An arginine on a helix of the target, a DUF370 domain-containing protein from Chloroflexota, stands out at this site, ringed by residues from both chains of an antibody Fv. All structures and outcomes here are computed predictions, plausible but unverified by experiment.

Target sequence: MATEFLHVGFSGYVDANSIVAILSPDSAPVRRMIREAEGQNRVVNMTYGRKTKAVIVHSTNHITLVALQPETIVNRWRSQRAEGLASE

Starting Fv: VH: QVQLVQSGAEVKKPGASVKVSCKASGYTLLFSEIHWVRQAPGQRLEWMGWITSLIDLTKYSQKFQGRVTITRDTSASTAYMELSSLRSEDTAVYYCAGVSLGPSSGTYDVYWGQGTLVTVSS VL: DIQMTQSPSTLSASVGDRVTITCRASQSVSNELAWYQQKPGKAPKLLIYDANKLQSGVPSRFSGSGSGTEFTLTISSLQPDDFATYYCQQDYSLTLTFGQGTKVEIK

A model of the two together, with the target as the first chain:
């Protein structure tokens, strides 16, 4: 599958093909996962100093922290795919 | 309905190992995390460790570090806890607890297995 | 590890009484504190999470309060089903810990 990058705010891009889940950080279980992943160096922080609003879980067993809501990320991904399909 | 079903009671000699299984059934076959907690007779609940199912991270209580291994077989919807170098003070009921994210932001549910009695005696 | 200390260890009460159990953490756990109920021979049941949020299906007579290092579980009017042991548990640190428990008995 061709590599496809998804914009996740600011200068941040992730490999869209690696995304397993997009989660809100609002619950204790997800916060606990973030803390442990950070302690084991499995976090890519793409919030650029802003509040984490979503956690992207990757098939490579790491997570990306972003300052966009999960829905915003999904909408960008859908729009990007729609543009790709519309090209001749 | 979600259920966690644990393997049956075990009797072990000091120095042996035990491996307790915890199988999810019902609608939700995967949890975001699985915890292992034990309770010796008349004593408090004691957290042993956890595994996240999303990125396969584990963390163990310092007390059990080096003796406990928590693993997961996602194809079988089953988590395992193995405790080695058993001593008489390891006699306890061992519980698994699954944590699933709720439909509303900030909510979650916790489901407990029925417990597995492990008796360590010479 | 963060130490969790409950008081009292045992509490005698009658049906209808207001019951208060306290939990102290050795360092701040913010609001990341849960309360569990356990009856003999049964697995624990989650009552309260994030200090004051009532779990679905738990009666409204249960409430939680506090933050930082001091937390309280309150049962506004004790019912026969509420005689059990109660545990606080912090989930702020990377290693979770439970209090020693508070047994609520019939007076």

H: and L: mark the binder's heavy and light chains, each numbered sequentially; unprefixed residues belong to the target. The arginine is R32, which starts out salt-bridged to H:E33 and L:D91. Its helix also presents R31, R35 and E36, along with nonpolar P29 and M33. Beside it lie strands carrying V57, N61 and I63. Each design is made from, and compared with, the best so far, called the parent sequence.

Design 1 pairs H:T52→N with L:D91→E. The threonine in CDR-H2 only grazes M33, while the aspartate in CDR-L3 has its R32 salt bridge and a backbone hydrogen bond to R35. The design is predicted to bind better and becomes the parent sequence. H:N52 and H:W50 now pack on M33, and L:E91 rests on A28 without the old polar contacts. Fuller coverage of the methionine may be the gain, though neither replacement is tested alone.

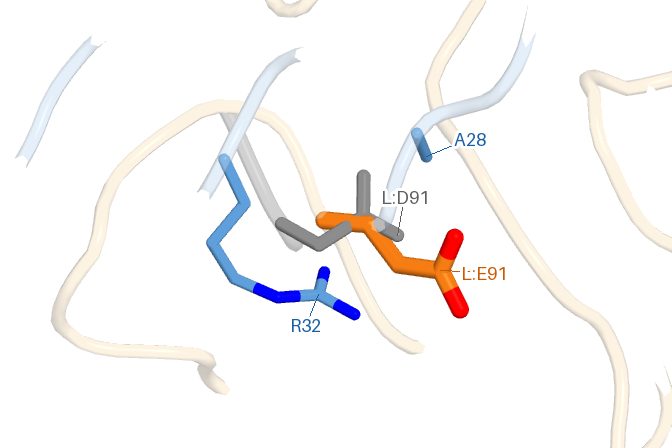
L:D91→E near A28 and R32, with the old side chain gray, the new one orange and target residues blue. Throughout, dashed lines are the polar contacts of just the one model drawn; the discussion ignores those that don't recur across predictions.

Design 2 makes H:L57→H, at a CDR-H2 leucine lying against E36, Q40 and R42. Predicted binding is reduced. The histidine hydrogen-bonds to E36 and Q40, but H:W50 and H:N52 come off M33. The new polar bonds apparently do not repay the lost packing.

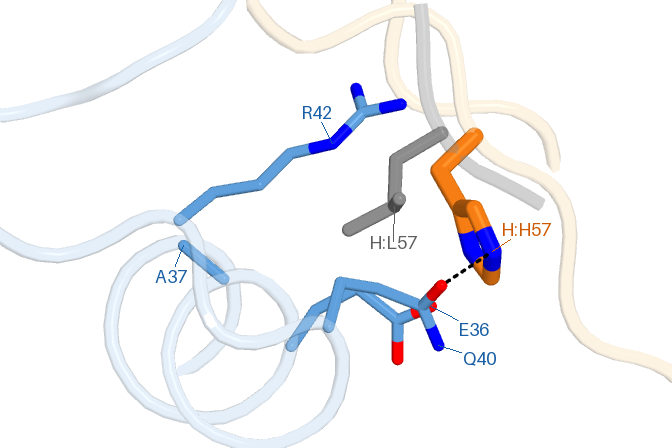
H:L57→H with E36, A37, Q40 and R42.

Design 3 combines L:D50→E and L:Y92→Q. The CDR-L2 aspartate forms a salt bridge with R31, and the CDR-L3 tyrosine has a backbone hydrogen bond to R35. Predicted binding is essentially unchanged, so the parent sequence stays. Both interactions survive: glutamate keeps the charge, and a backbone bond need not depend on an aromatic ring.

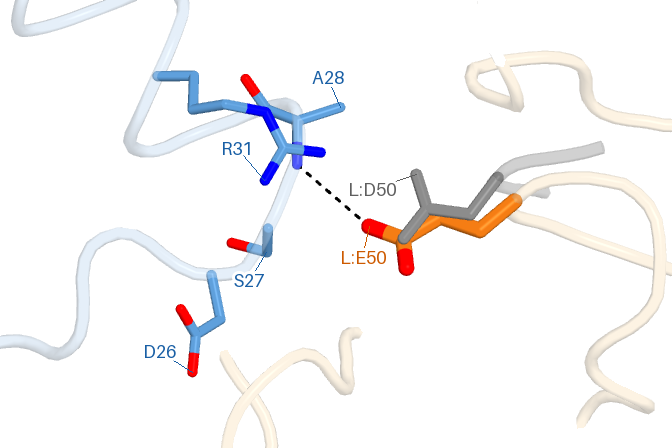
L:D50→E beside D26, S27, A28 and R31.

Design 4 changes the same partners of R31 and R35 with L:D50→M and L:Y92→S. It comes out level in the prediction and is not kept. The methionine trades the salt bridge for packing on A28, the serine keeps the backbone bond, and L:E91 pairs with R32. Either the R31 bridge is worth little or these gains offset it.

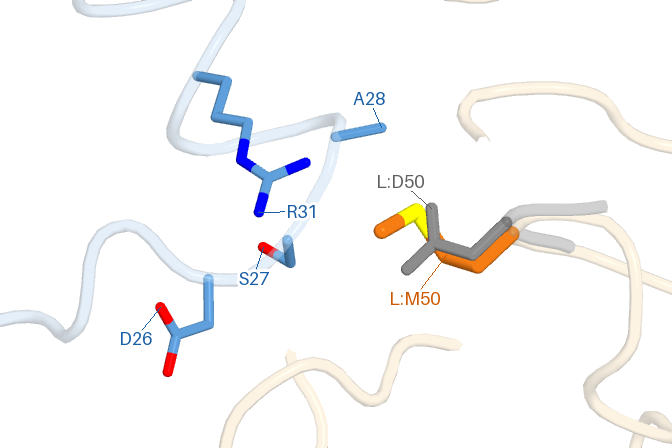
L:D50→M beside D26, S27, A28 and R31.

In design 5, H:V99→A shortens a CDR-H3 side chain that sits on P29. It is predicted to bind worse. Alanine scarcely reaches the proline, and CDR-H2 loses some packing on M33 and its backbone bond to R42. The valine's methyl groups probably help seat the heavy chain against the helix.

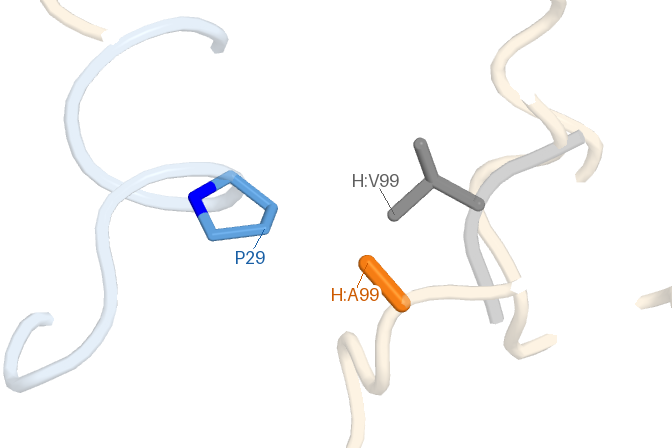
H:V99→A next to P29.

Design 6 brings H:I55→L and L:E32→I. The CDR-H2 isoleucine touches M33 and N61 and bonds to R42 through the backbone; the CDR-L1 glutamate packs on A28 and forms salt bridges with R31 and R35. This design comes out ahead in the prediction, and both replacements are carried forward. H:L55 keeps the old contacts and adds I63, whereas L:I32 hardly meets the target. L:E91 gains a backbone bond to R32, while H:T58 loses one to Q40. Leucine's branching may fit the patch between helix and strand better, and exposed salt bridges often yield little because their charges must shed water. The credit cannot be divided.

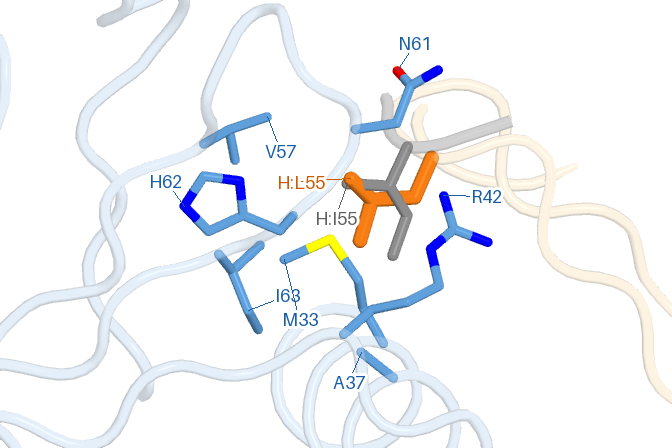
H:I55→L among M33, A37, R42, V57, N61, H62 and I63.

Design 7 introduces two acids, L:I32→E and L:Y92→D, at the light contact with A28 and R31 and the backbone link to R35. Its predicted binding falls below that of the parent sequence. The R31 salt bridge returns and the R35 bond holds, but L:E91 and L:L94 lose contacts with R32. Crowding carboxylates around L:E91 may unsettle the loop, even opposite a basic surface.

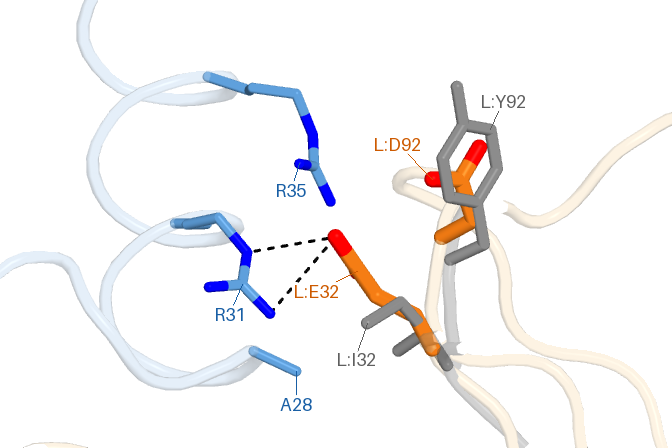
L:I32→E and L:Y92→D with A28, R31 and R35.

Design 8 is H:T58→D, at a CDR-H2 position that now only brushes E36. The prediction puts it behind. The aspartate is just as peripheral, and the contacts offer no explanation. Repulsion from E36 or loss of threonine's preference for strands could contribute.

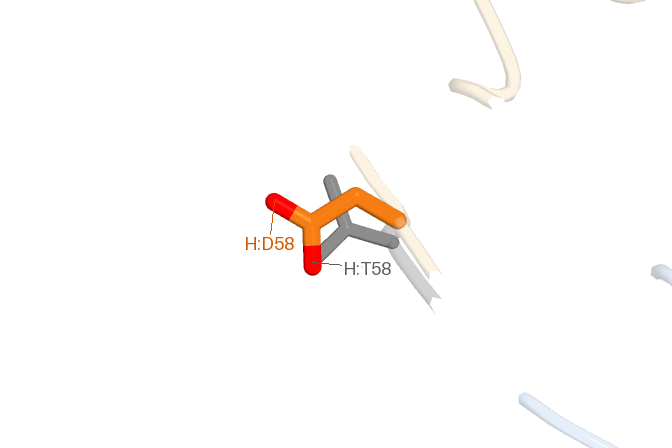
H:T58→D, with no target residue near enough to draw.

Design 9 makes H:S53→P in CDR-H2, where the serine has no lasting contact with the target. Predicted binding is improved, and the proline joins the parent sequence. It makes no steady contact either, but its neighbours shift: H:L55 reaches V57 and H:L57 reaches M33, while H:L54 leaves M33 and CDR-H3 loses contacts with L23 and S24. Proline restricts the backbone and may hold the loop in a shape suited to the nonpolar patch.

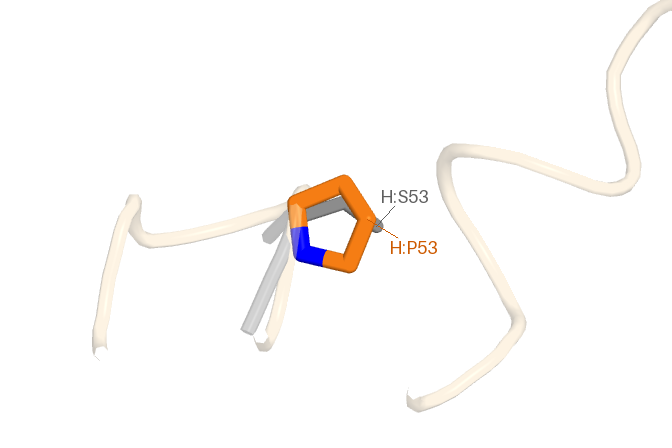
H:S53→P, with no target residue close enough to show.

Design 10 combines H:N52→S and L:L94→G. The asparagine packs on M33, and the CDR-L3 leucine lies against R32 and R35. It is predicted to bind far worse. Both smaller residues barely reach their partners, and backbone bonds to R42 and R32 disappear, although H:Y108 picks up P29 and R32. Loss of packing on both sides of the helix is the likely cost, perhaps compounded by glycine's flexibility.

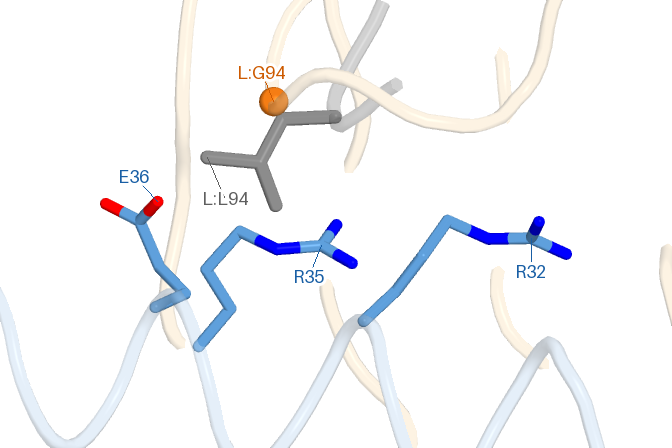
L:L94→G with R32, R35 and E36.

Design 11 makes H:W50→Y and H:L54→M in CDR-H2. The tryptophan covers R32 and E36, and the leucine touches V57. It comes out far behind in the prediction. Tyrosine still packs on R32 and hydrogen-bonds to E36, and methionine adds A21, but H:L57 leaves M33 and H:K59 loses the salt bridge it has formed with E36. The smaller ring may be a poor substitute for the broad indole, though the methionine could share the blame.

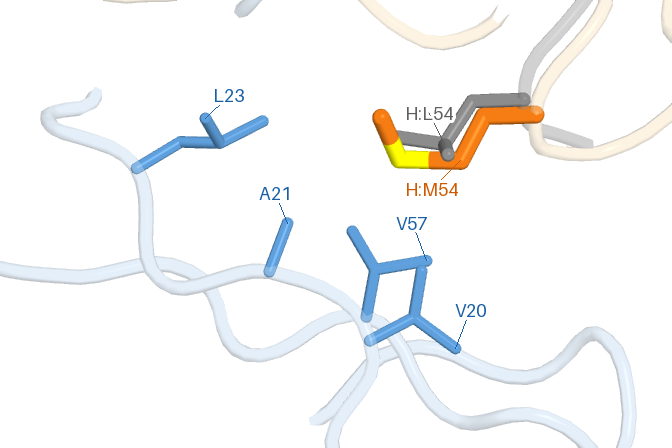
H:L54→M facing V20, A21, L23 and V57.

In design 12, L:I32→V trims the residue that skims A28 and R31. Predicted binding is about the same, and the parent sequence stands. Valine is equally marginal, suggesting that isoleucine's extra carbon does little here.

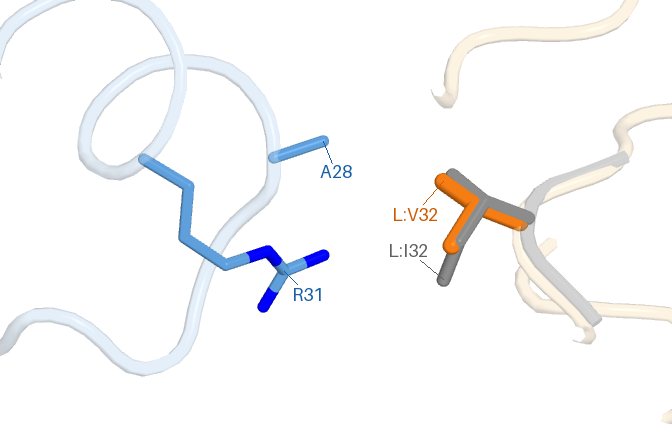
L:I32→V near A28 and R31.

Design 13 pairs H:L57→P with L:Y92→M. The leucine packs on M33 and E36, and the tyrosine has its backbone bond to R35. Predicted binding is sharply reduced. The model cannot place this Fv reliably, so no new contacts can be read. Since L:92 has accepted other side chains, the proline is the likelier cause: it removes the leucine's reach and a backbone NH, and may distort CDR-H2.

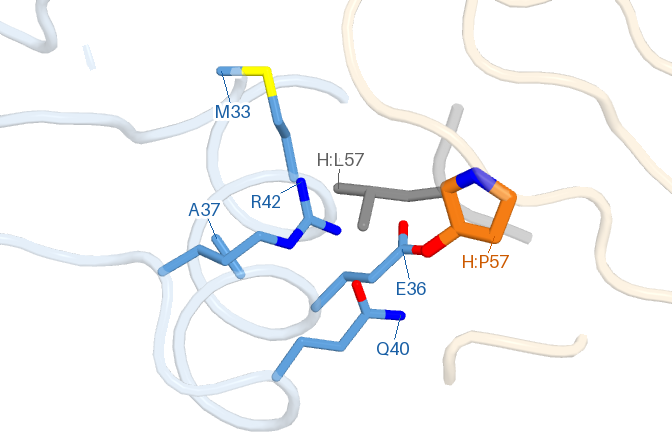
H:L57→P shown with M33, E36, A37, Q40 and R42.

Design 14 makes H:L54→V and H:V99→I, at the contacts with V57 and P29 respectively. The prediction is a near tie, and neither replacement is retained. Both contacts persist, while H:F31 gains A21 and H:L101 regains L23. These positions seem to allow some variation among branched nonpolar side chains.

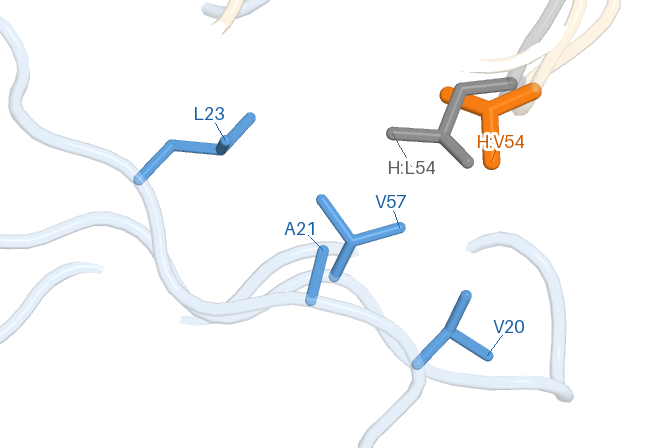
H:L54→V facing V20, A21, L23 and V57.

Design 15 combines L:I32→T and L:S93→N. The isoleucine lies at the fringe of A28 and R31, and the CDR-L3 serine at the fringe of R32 and R35. It scores level with the parent sequence in predicted binding and is set aside. Threonine remains peripheral, and asparagine hydrogen-bonds to R35. At this edge, the bond may do little more than replace one to water.

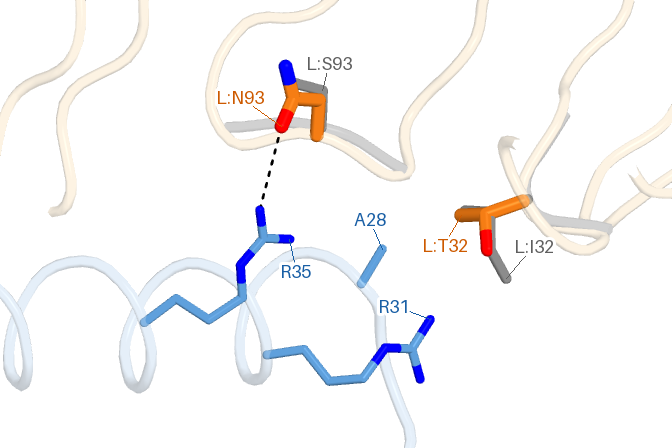
L:S93→N and L:I32→T with A28, R31 and R35.

Design 16 introduces two aromatics, H:E33→F and H:L55→Y. The CDR-H1 glutamate packs on P29 and pairs with R32; the leucine contacts M33, V57, N61 and I63, with a backbone bond to R42. The design is predicted to bind much worse, and no dependable binding arrangement emerges. Phenylalanine cannot balance the arginine's charge, and tyrosine may be too large for the leucine's place. Either could be responsible.

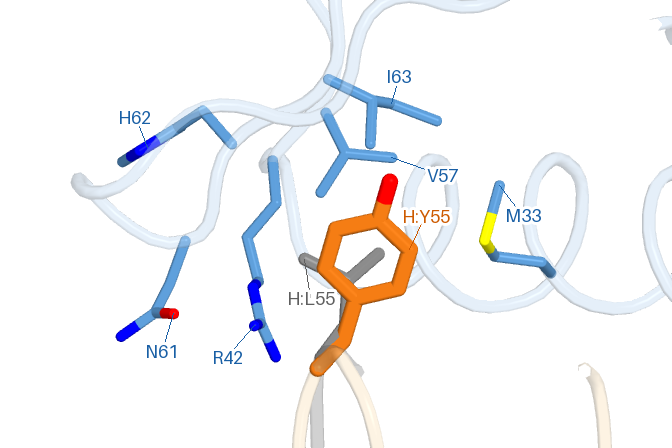
H:L55→Y laid onto the parent sequence's pose, with M33, R42, V57, N61, H62 and I63.

Design 17 makes H:L54→N and L:Y92→Q, at the contact with V57 and the backbone link to R35. Predicted binding is reduced. Glutamine keeps its bond, but asparagine leaves V57 and only grazes N61. H:N52 and H:L57 come off M33, the latter moving toward Q40 and R42. Glutamine was tolerated in design 3, so the likelier problem is a polar amide facing a nonpolar strand surface.

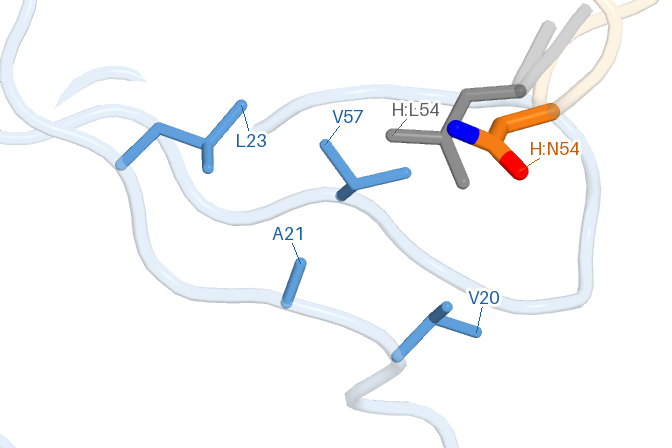
H:L54→N facing V20, A21, L23 and V57.

The best overall is design 9, which carries H:T52→N, H:S53→P, H:I55→L, L:E32→I and L:D91→E. It is predicted to bind far better than the starting Fv, with a confidently modelled interface.

Final Fv: VH: QVQLVQSGAEVKKPGASVKVSCKASGYTLLFSEIHWVRQAPGQRLEWMGWINPLLDLTKYSQKFQGRVTITRDTSASTAYMELSSLRSEDTAVYYCAGVSLGPSSGTYDVYWGQGTLVTVSS VL: DIQMTQSPSTLSASVGDRVTITCRASQSVSNILAWYQQKPGKAPKLLIYDANKLQSGVPSRFSGSGSGTEFTLTISSLQPDDFATYYCQQEYSLTLTFGQGTKVEIK

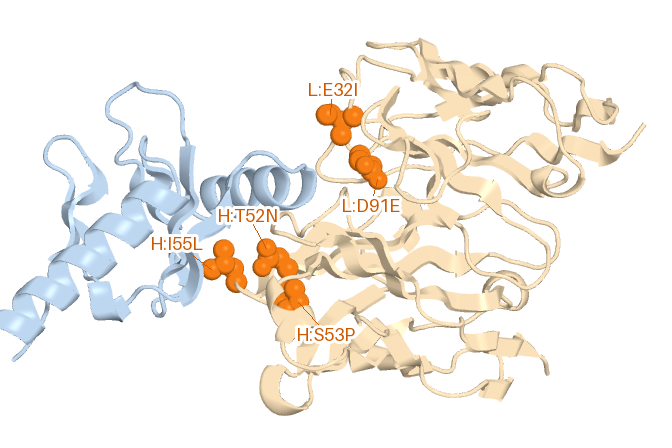
The whole final complex, with the target pale blue, the binder pale orange and side chains that differ from the start as orange spheres.

Against this target, the predictions favor close packing over M33 and the adjoining strands. CDR-H2 supplies it through asparagine at H:52, leucines at H:55 and H:57, and a branched nonpolar residue at H:54, with proline at H:53 apparently shaping the loop. P29 suits valine or isoleucine at H:99, with H:L101 alongside. Around R32, the favored arrangement keeps the acid H:E33, the broad ring of H:W50 and the leucines L:L94 and L:L96, while H:K59 pairs with E36. Support for these last positions comes from paired replacements or from contacts alone.

The edge facing R31 and R35 is more permissive. Isoleucine, valine or threonine serves at L:32, and L:92 bonds through its backbone with varied side chains. The predictions discourage crowding acids there, placing aspartate at H:58, shrinking the residues that cover the helix, putting histidine or proline at H:57, and introducing aromatics at H:33 and H:55 together. Extra hydrogen bonds or salt bridges bring no predicted gain when they cost packing on M33 or R32.